# Designing a minibinder for a GntR family regulator

The target is a bacterial transcriptional regulator of the GntR family. Its site is a largely hydrophobic stretch of strands, bordered by helices and loops.

Target sequence: MSNFGLQQNTSVPLYRQLKDKILSDISSGKLAEGEKIPTEIELSELYNISRITVRNAVKELVAEGYLVKKQGKGTFVCLPKIERKVVHLLSFTAACDANHLPTHSVVTRREILQDYRNARQLLELESDDSVLYIQRLRIAGDAPLMLENNYYSLKRLGFLQQEDLSGSLYQLLREKYAIVPTYAGETTVEMVRADSDSAPLLKQPPGEPLFLMKTLILDSQHQPIHYGEQYIVAERYTFSF

Starting binder, with three helices and 76 residues: MSSEELLEEFIETMRELFREFSNNGFSEERMERFSRKLKELIREFKRNDGKDEKVKFAIEIAIAVLIAVYYIFEFY

Predicted starting complex, target first:
């Protein structure tokens, strides 16, 4: 853990900053469920902050269910007891019948980025091009299913800045712009844990397992359309046949 | 079929799917074939007592990919 990631001269109180740091470590997996965290004295020394500030941060995390104090043994990471919302859409039956599950999208971020190097390389952007970043939450009924992080050439797909993206993006691309998403390029899937940004959007507790699918999508002439980093809710599946 | 054989079948199915996506592109028909293969392998997993944790994880990955591709390409 970084000893000096906290800033005394911001409007954010130090206890909130420490709380957010611990939550980030839980969600990233750096602090595993059941792991003992450092004592209040050790945290005070590690972050060079008062013991009162540490106590307040720990007290809030305990009240919120991310930590549990065990008398005489220390303070341990726990995950909040999750009311399992069985999202019927993620059961095996629903996944196999996904072609009848209507969805909609909510755009949560739409930004121009200058130096996201991974996307620039994969999209094969020229030096004078920029990355258009669009984040969408994909929702079926009331249940978020996926947080889409898509990266585009600003020169080629800059029109997306002004378009309504609550509906079908790919229908918009095909019908209005004659861009046909066709092939997958480089693709990976890994397990990650929901962090302080993704968890609230996906209605998941921090530290909940998600799948992260990274993929490049190409048009019918094998030209890049977008690079995506998609966070997919990884709920336990009930298998029935 | 043994749990090890099931795991290899899931891995090969995923490799084949992405090889098809790279070479022949996405289609609803290919997603349906993938879904049918997945159902068949899950059925075999249940016959095999349904408890191997590596096979369970492979199933979860395959389902997550199915969902992601289905929603990305909007084959609903």
């Amino acid at each position: 853990m970084s000893n000096f990631g906290l800033q005394q001269n911001t409007s954010v109180p130090l206890y909130r900053q420490l709380k957010d740091k611990i939550l980030s470590d839980i969600s990233s997996g750096k602090l595993a469920e059941g792991e003992k965290i450092p004592t209040e004295i050790e945290l005070s020394e590690l972050y060079n902050i008062s013991r009162i500030t540490v106590r307040n941060a720990v007290k809030e995390l305990v009240a919120e269910g991310y930590l549990v104090k065990k008398q005489g043994k220390g303070t341990f990471v726990c995950l909040p007891k999750i009311e399992r919302k069985v999202v019927h859409l993620l059961s095996f039956t629903a996944a196999c019948d996904a072609n009848h599950l209507p969805t909609h999208s909510v755009v949560t971020r739409r930004e121009i980025l200058q130096d996201y190097r991974n996307a620039r390389q994969l999209l094969e952007l020229e030096s004078d091009d920029s990355v258009l970043y669009i984040q969408r939450l994909r929702i079926a009924g009331d249940a978020p299913l996926m947080l889409e992080n898509n990266y585009y050439s600003l020169k080629r797909l800059g029109f997306l800045q002004q378009e309504d993206l609550s509906g079908s993006l790919y229908q918009l691309l095909r019908e209005k712009y004659a861009i046909v998403p066709t092939y997958a390029g480089e693709t990976t899937v890994e397990m990650v844990r929901a962090d302080s940004d993704s968890a609230p959007l996906l209605k998941q507790p921090p530290g909940e397992p998600l799948f992260l699918m990274k993929t490049l999508i190409l048009d019918s002439q094998h030209q890049p359309i977008h690079y995506g980093e998609q966070y997919i809710v990884a709920e336990r599946y009930t298998f029935s046949f | 079929m043994s749990s090890e054989e099931l795991l290899e079948e899931f891995i090969e199915t995923m490799r084949e799917l992405f090889r098809e996506f790279s070479n022949n592109g996405f289609s609803e028909e290919r997603m349906e074939r993938f879904s049918r293969k997945l159902k068949e392998l899950i059925r075999e997993f249940k016959r095999n007592d349904g408890k191997d944790e590596k096979v369970k994880f492979a199933i979860e990955i395959a389902i997550a990919v199915l969902i992601a591709v289905y929603y990305i390409f909007e084959f609903y």

All structures and binding outcomes here are computed, with nothing measured in a lab. Each variant is compared with the parent sequence, the best design up to that point. Residues belong to the binder unless marked as the target's.

## Along helix 3

Can S35N, I61S and A64Y be regarded as beneficial for engaging the target? No, they are predicted to be very detrimental, leaving no reliable pose. In the parent, S35 grazes target C96, I61 lies on target V189 and F211, and A64 nestles against target F211 and I232. Tyrosine may be too large for that space.

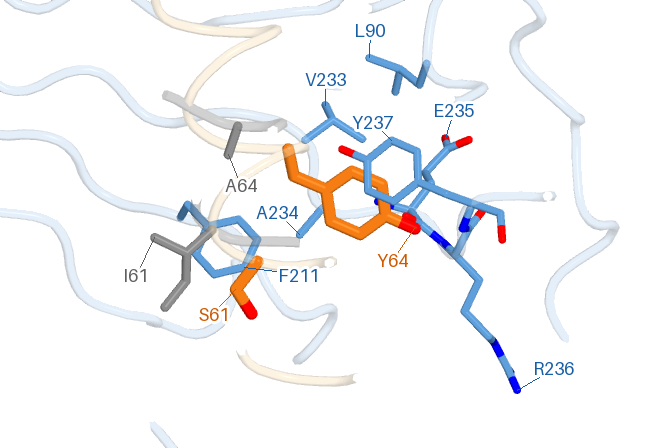
A64Y and I61S overlaid on the parent's pose near target F211 and Y237, with old side chains gray, new ones orange and target residues blue. Dashes in these pictures mark polar contacts in a single prediction; only those that persist from model to model count as bonds in the text.

Do Y70H and E74N reduce binding? Yes, predicted binding falls, and the pose becomes uncertain. Y70 rests on target N99, while E74, in the tail after helix 3, hydrogen-bonds to target S168 and the L169 backbone. The shorter, neutral asparagine may not keep those bonds.

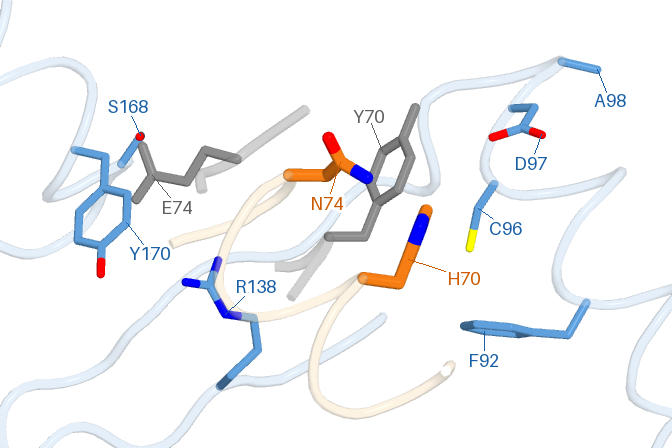
E74N and Y70H near target F92, R138 and S168.

Would I59L and A64L be a gain or a loss? A large predicted loss, without a dependable pose. I59 lies against target F239, and its replacement is conservative, so suspicion falls again on crowding at position 64.

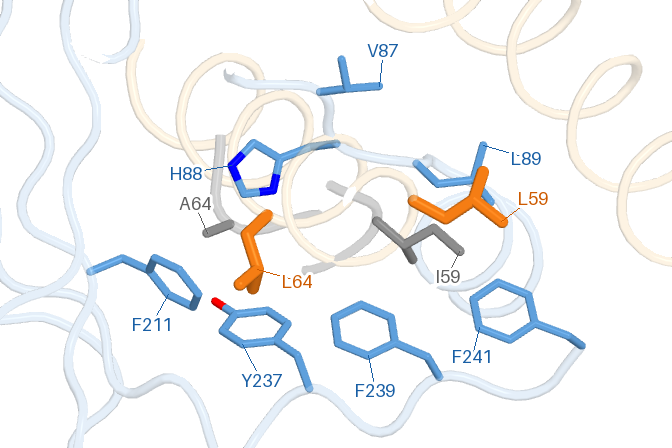
A64L and I59L near target F211, Y237 and F239.

Might E60L, I61K and I72M make this a weaker binder? Not weaker; stronger, in the prediction. L60 keeps the contact with target F211 and plausibly suits that ring better than a charged glutamate. K61 still touches target V189 and F211, presumably through its hydrocarbon stem, and residue 72 moves from target Y170 to I217. F21 also gains a backbone hydrogen bond to target A184. The three mutations share the credit and enter the parent sequence.

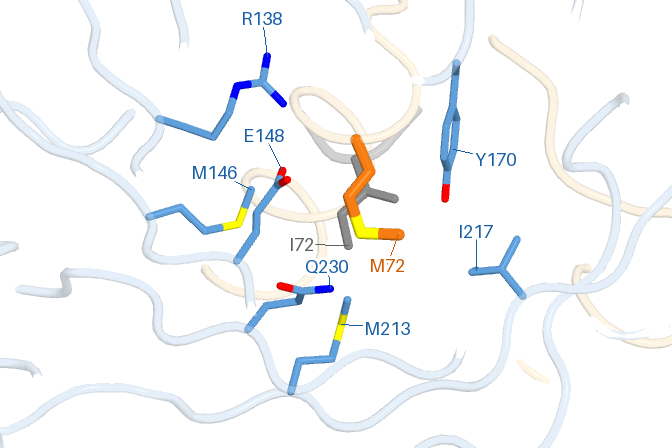
I72M near target Y170, M213 and I217.

## Helix 1 and the following loop

How do F26L and N48Q rate: helpful, harmful or neutral? Harmful to predicted binding. The pose shifts, and although L26 keeps the backbone hydrogen bond to target T182, it loses the ring's packing on target T182, Y183, A184 and I217. Residue 48 has no stable contact either way, so the lost ring is the likelier cause.

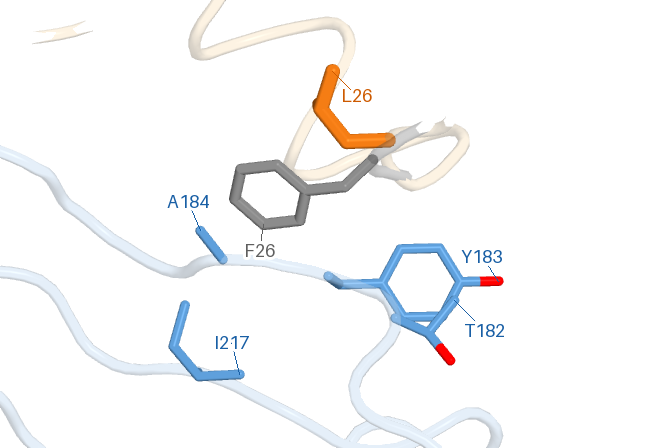
F26L beside target T182, Y183, A184 and I217.

Can F18T, G25Q and F57I be considered beneficial? No, they are computed to be highly detrimental, and no clear pose emerges. F18 covers target T187, G25 brushes target T182 and Y183, and F57, on helix 3, covers target M191 and F211. Smaller side chains probably cannot replace the broad surfaces of those rings.

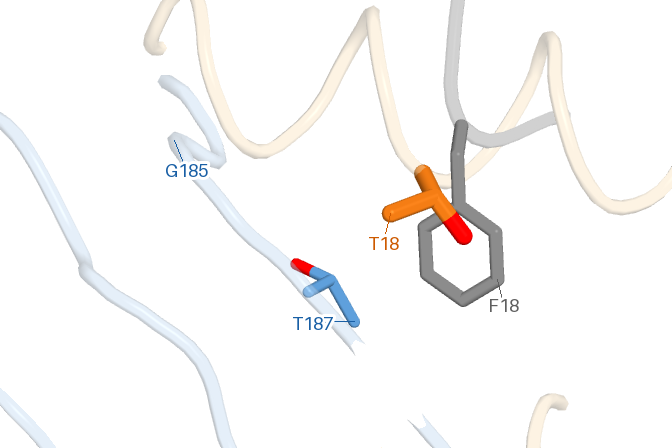
F18T overlaid on the parent's pose, near target G185 and T187.

## The end of helix 3 and the tail

Do I67Y and Y71D reduce binding? Yes, the prediction is a reduction, with a shifted pose. Y67 reaches target Y237, where I67 had no lasting contact. D71 forms a salt bridge with target R138, but gives up packing on target T103 and L145 and a backbone hydrogen bond to R138. It also sits near target E148, so repulsion may add to the cost.

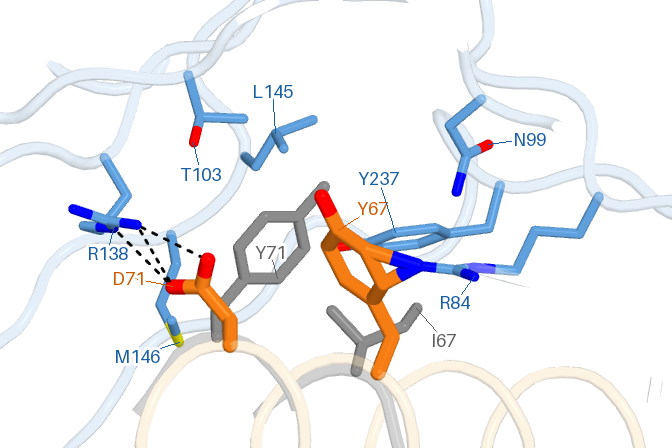
Y71D and I67Y near target R138, L145 and Y237.

Would K39I and E74A bring a gain or a loss? A heavy predicted loss, with no settled pose. K39, on helix 2, only skims target T93. In this parent, E74 forms a salt bridge with target R138 and a hydrogen bond with target S168, neither of which an alanine side chain can supply.

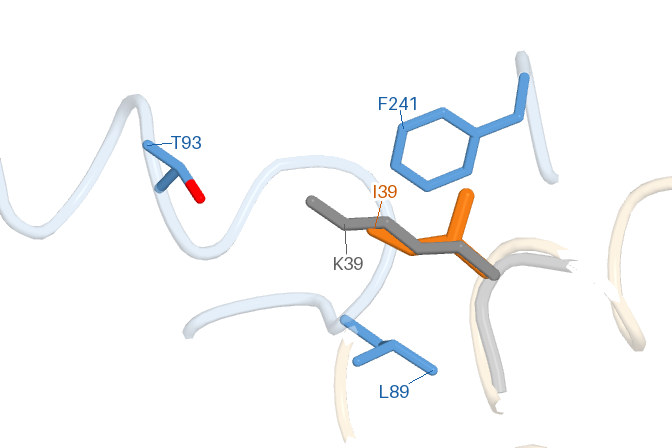
K39I overlaid on the parent's pose, near target L89, T93 and F241.

Might L66V, A68I and E74W weaken the binder? Yes, it is predicted to be much weaker, and cannot be placed reliably. L66 has no stable target contact, but A68 fits against target M213 and I232, where isoleucine may be too bulky. Tryptophan also removes the charge at position 74.

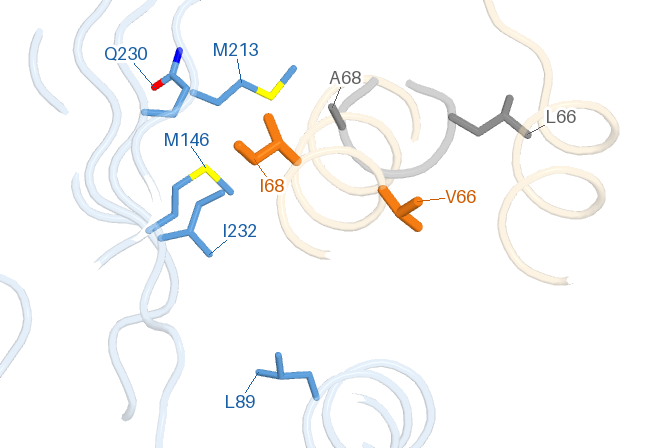
A68I and L66V near target L89, M213 and I232.

## Helix flanks and loops

Do S22K and K56R help, hurt or make no difference? They help predicted binding, and both are carried forward. Residue 22, on helix 1, only grazes target Y183, A184 and H222 before and after. R56, on helix 3, rests against target K85, where K56 had no steady partner. Elsewhere, K39 gains a salt bridge with target D97 and Y76 meets target H100. The benefit may be indirect, as the mutated residues' contacts explain little.

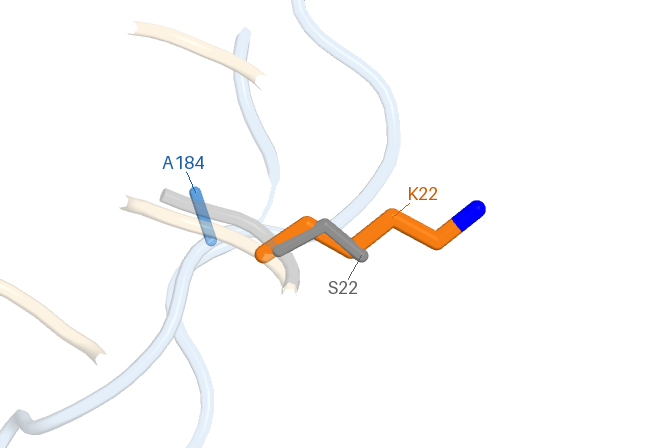
S22K beside target A184.

Can R56F and F75Q be counted as beneficial? No, they are expected to be strongly detrimental, and the pose is unresolved. R56 touches target K85 and F75 just brushes target H100, contacts too modest to explain so large a drop.

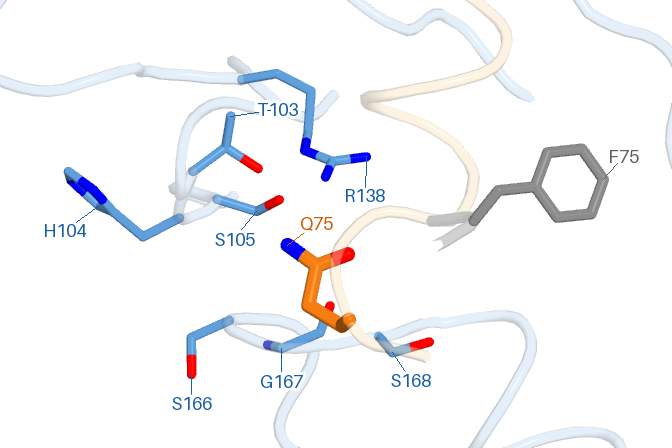
F75Q overlaid on the parent's pose, near target T103, R138 and S168.

Do K22M and F57I reduce binding? Yes, sharply in the prediction, with no trustworthy pose. K22 is peripheral, whereas F57I is appearing in its second poor variant. That suggests target M191 and F211 favor a ring against them.

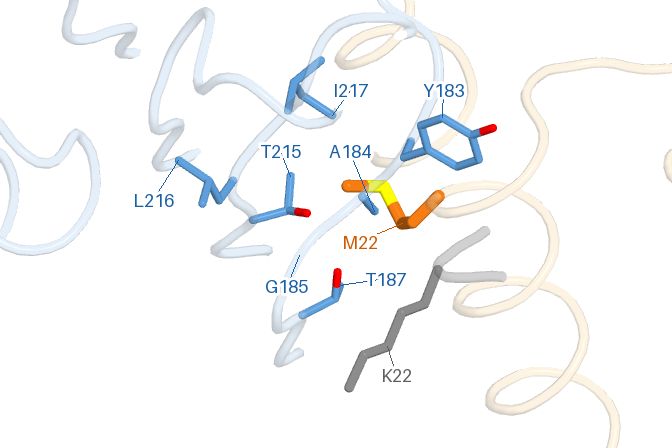
K22M overlaid on the parent's pose, near target Y183, A184 and T187.

Would I63D and E74Q be a gain or a loss? A large computed loss, with no firm pose. Aspartate puts a charge where I63 meets the ring of target F92. Glutamine keeps the length of E74 but lacks its charge for target R138. Either could be costly.

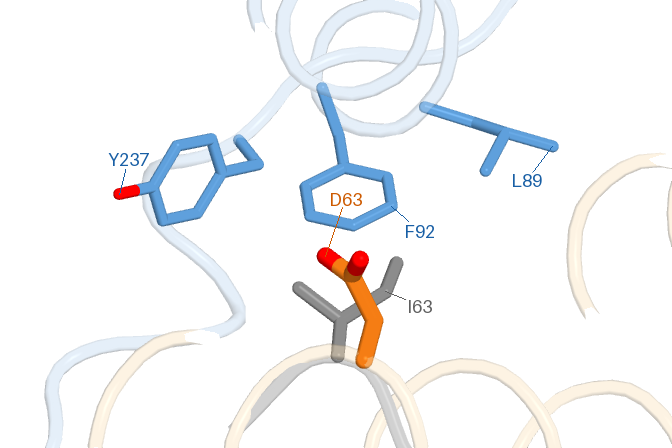
I63D overlaid on the parent's pose, near target L89, F92 and Y237.

Might K22V and F26V make a weaker binder? Yes, far weaker by prediction, and without a credible pose. Valine probably cannot span the target patch around Y183 and I217 that F26 covers, and its branched shape may also suit helix 1 poorly at position 22.

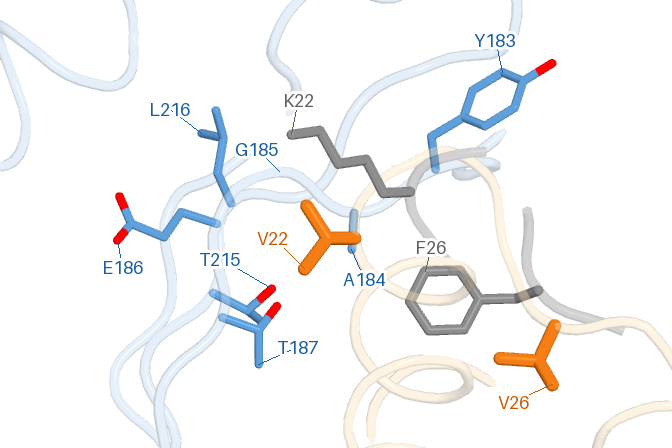
F26V and K22V overlaid on the parent's pose, near target Y183, A184 and T215.

How do E12R, F26L and F75E rate: helpful, harmful or neutral? Very harmful to modelled binding, leaving the pose undetermined. E12 has no regular target contact and F75 only a glancing one. Losing the F26 ring is again a likely contributor, though the other mutations may deepen the drop.

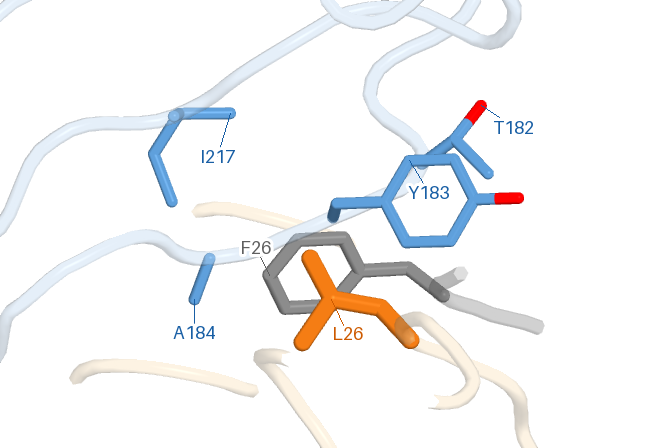
F26L near target T182, Y183, A184 and I217.

## Contacts across the helices

Can F18R and L66M be regarded as beneficial? No, they are predicted to be detrimental. F18 sits on target T187 and L66 on target F92 in this parent, but their replacements only skim those partners. Flexible side chains seem to fill these places less well.

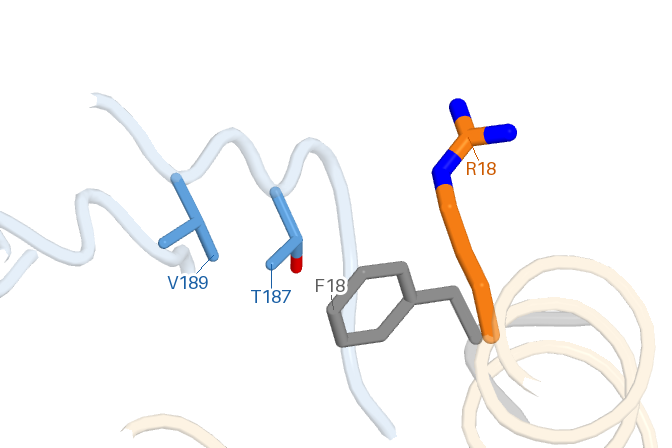
F18R near target T187 and V189.

Do K39I and Y71L reduce binding? No, predicted binding increases, and both are kept. The pose shifts, and residue 39 trades target C96 and its salt bridge with target D97 for hydrophobic contact with target V86. L71 keeps the backbone hydrogen bond to target R138 and packs against target R138, L145 and M146. Since K39I is tolerated here, E74A looks the likelier cause of their earlier joint loss, although the parent differs.

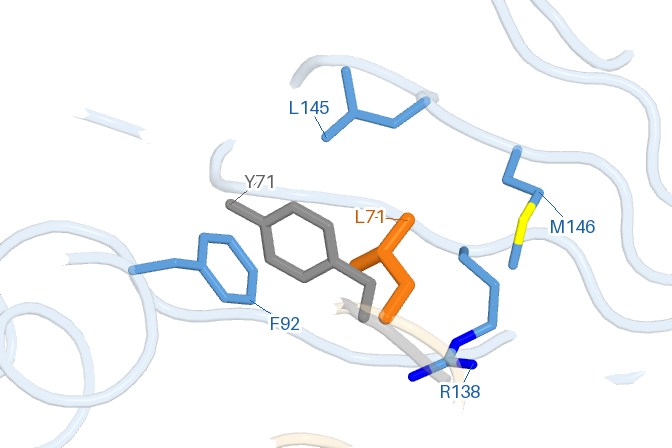
Y71L, with the old binder overlaid on the new pose, near target R138, L145 and M146.

## What the target wants

This variant is the best overall, with a confidently modelled interface and far better predicted binding than the start. It carries S22K, K39I, K56R, E60L, I61K, Y71L and I72M.

Final sequence: MSSEELLEEFIETMRELFREFKNNGFSEERMERFSRKLIELIREFKRNDGKDEKVRFAILKAIAVLIAVYLMFEFY

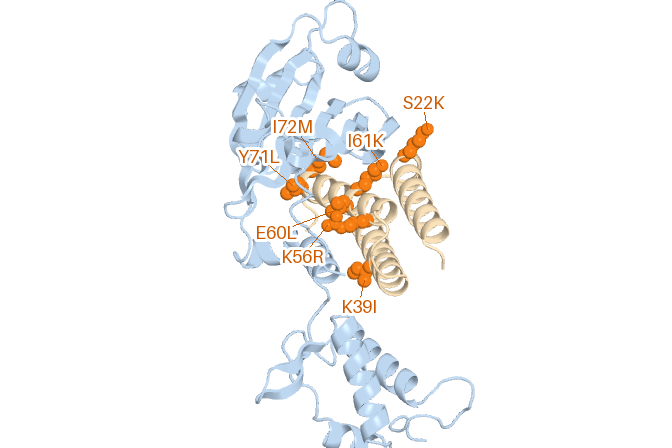
The final complex, with the target pale blue, the binder pale orange and side chains that differ from the start as orange spheres.

The predictions favor a hydrophobic face on helix 3, with F57, L60 and the stem of K61 around target F211. They favor small alanines at 64 and 68 against target I232, and leucine at 71 against target L145 and M146. On helix 2, I39 adds nonpolar contact with target V86.

Phenylalanines at 18 and 26 appear to hold the target strand from T182 to T187, helped by backbone hydrogen bonds from F21 and F26. The main charged anchor seems to be E74, paired with target R138 and S168, since every variant replacing it fares worse.

The predictions argue against enlarging residues 64 or 68, replacing the rings at 18, 26 or 57, neutralizing E74, and placing aspartate at 63 or 71. Because the mutations come in groups, each of these preferences remains an inference.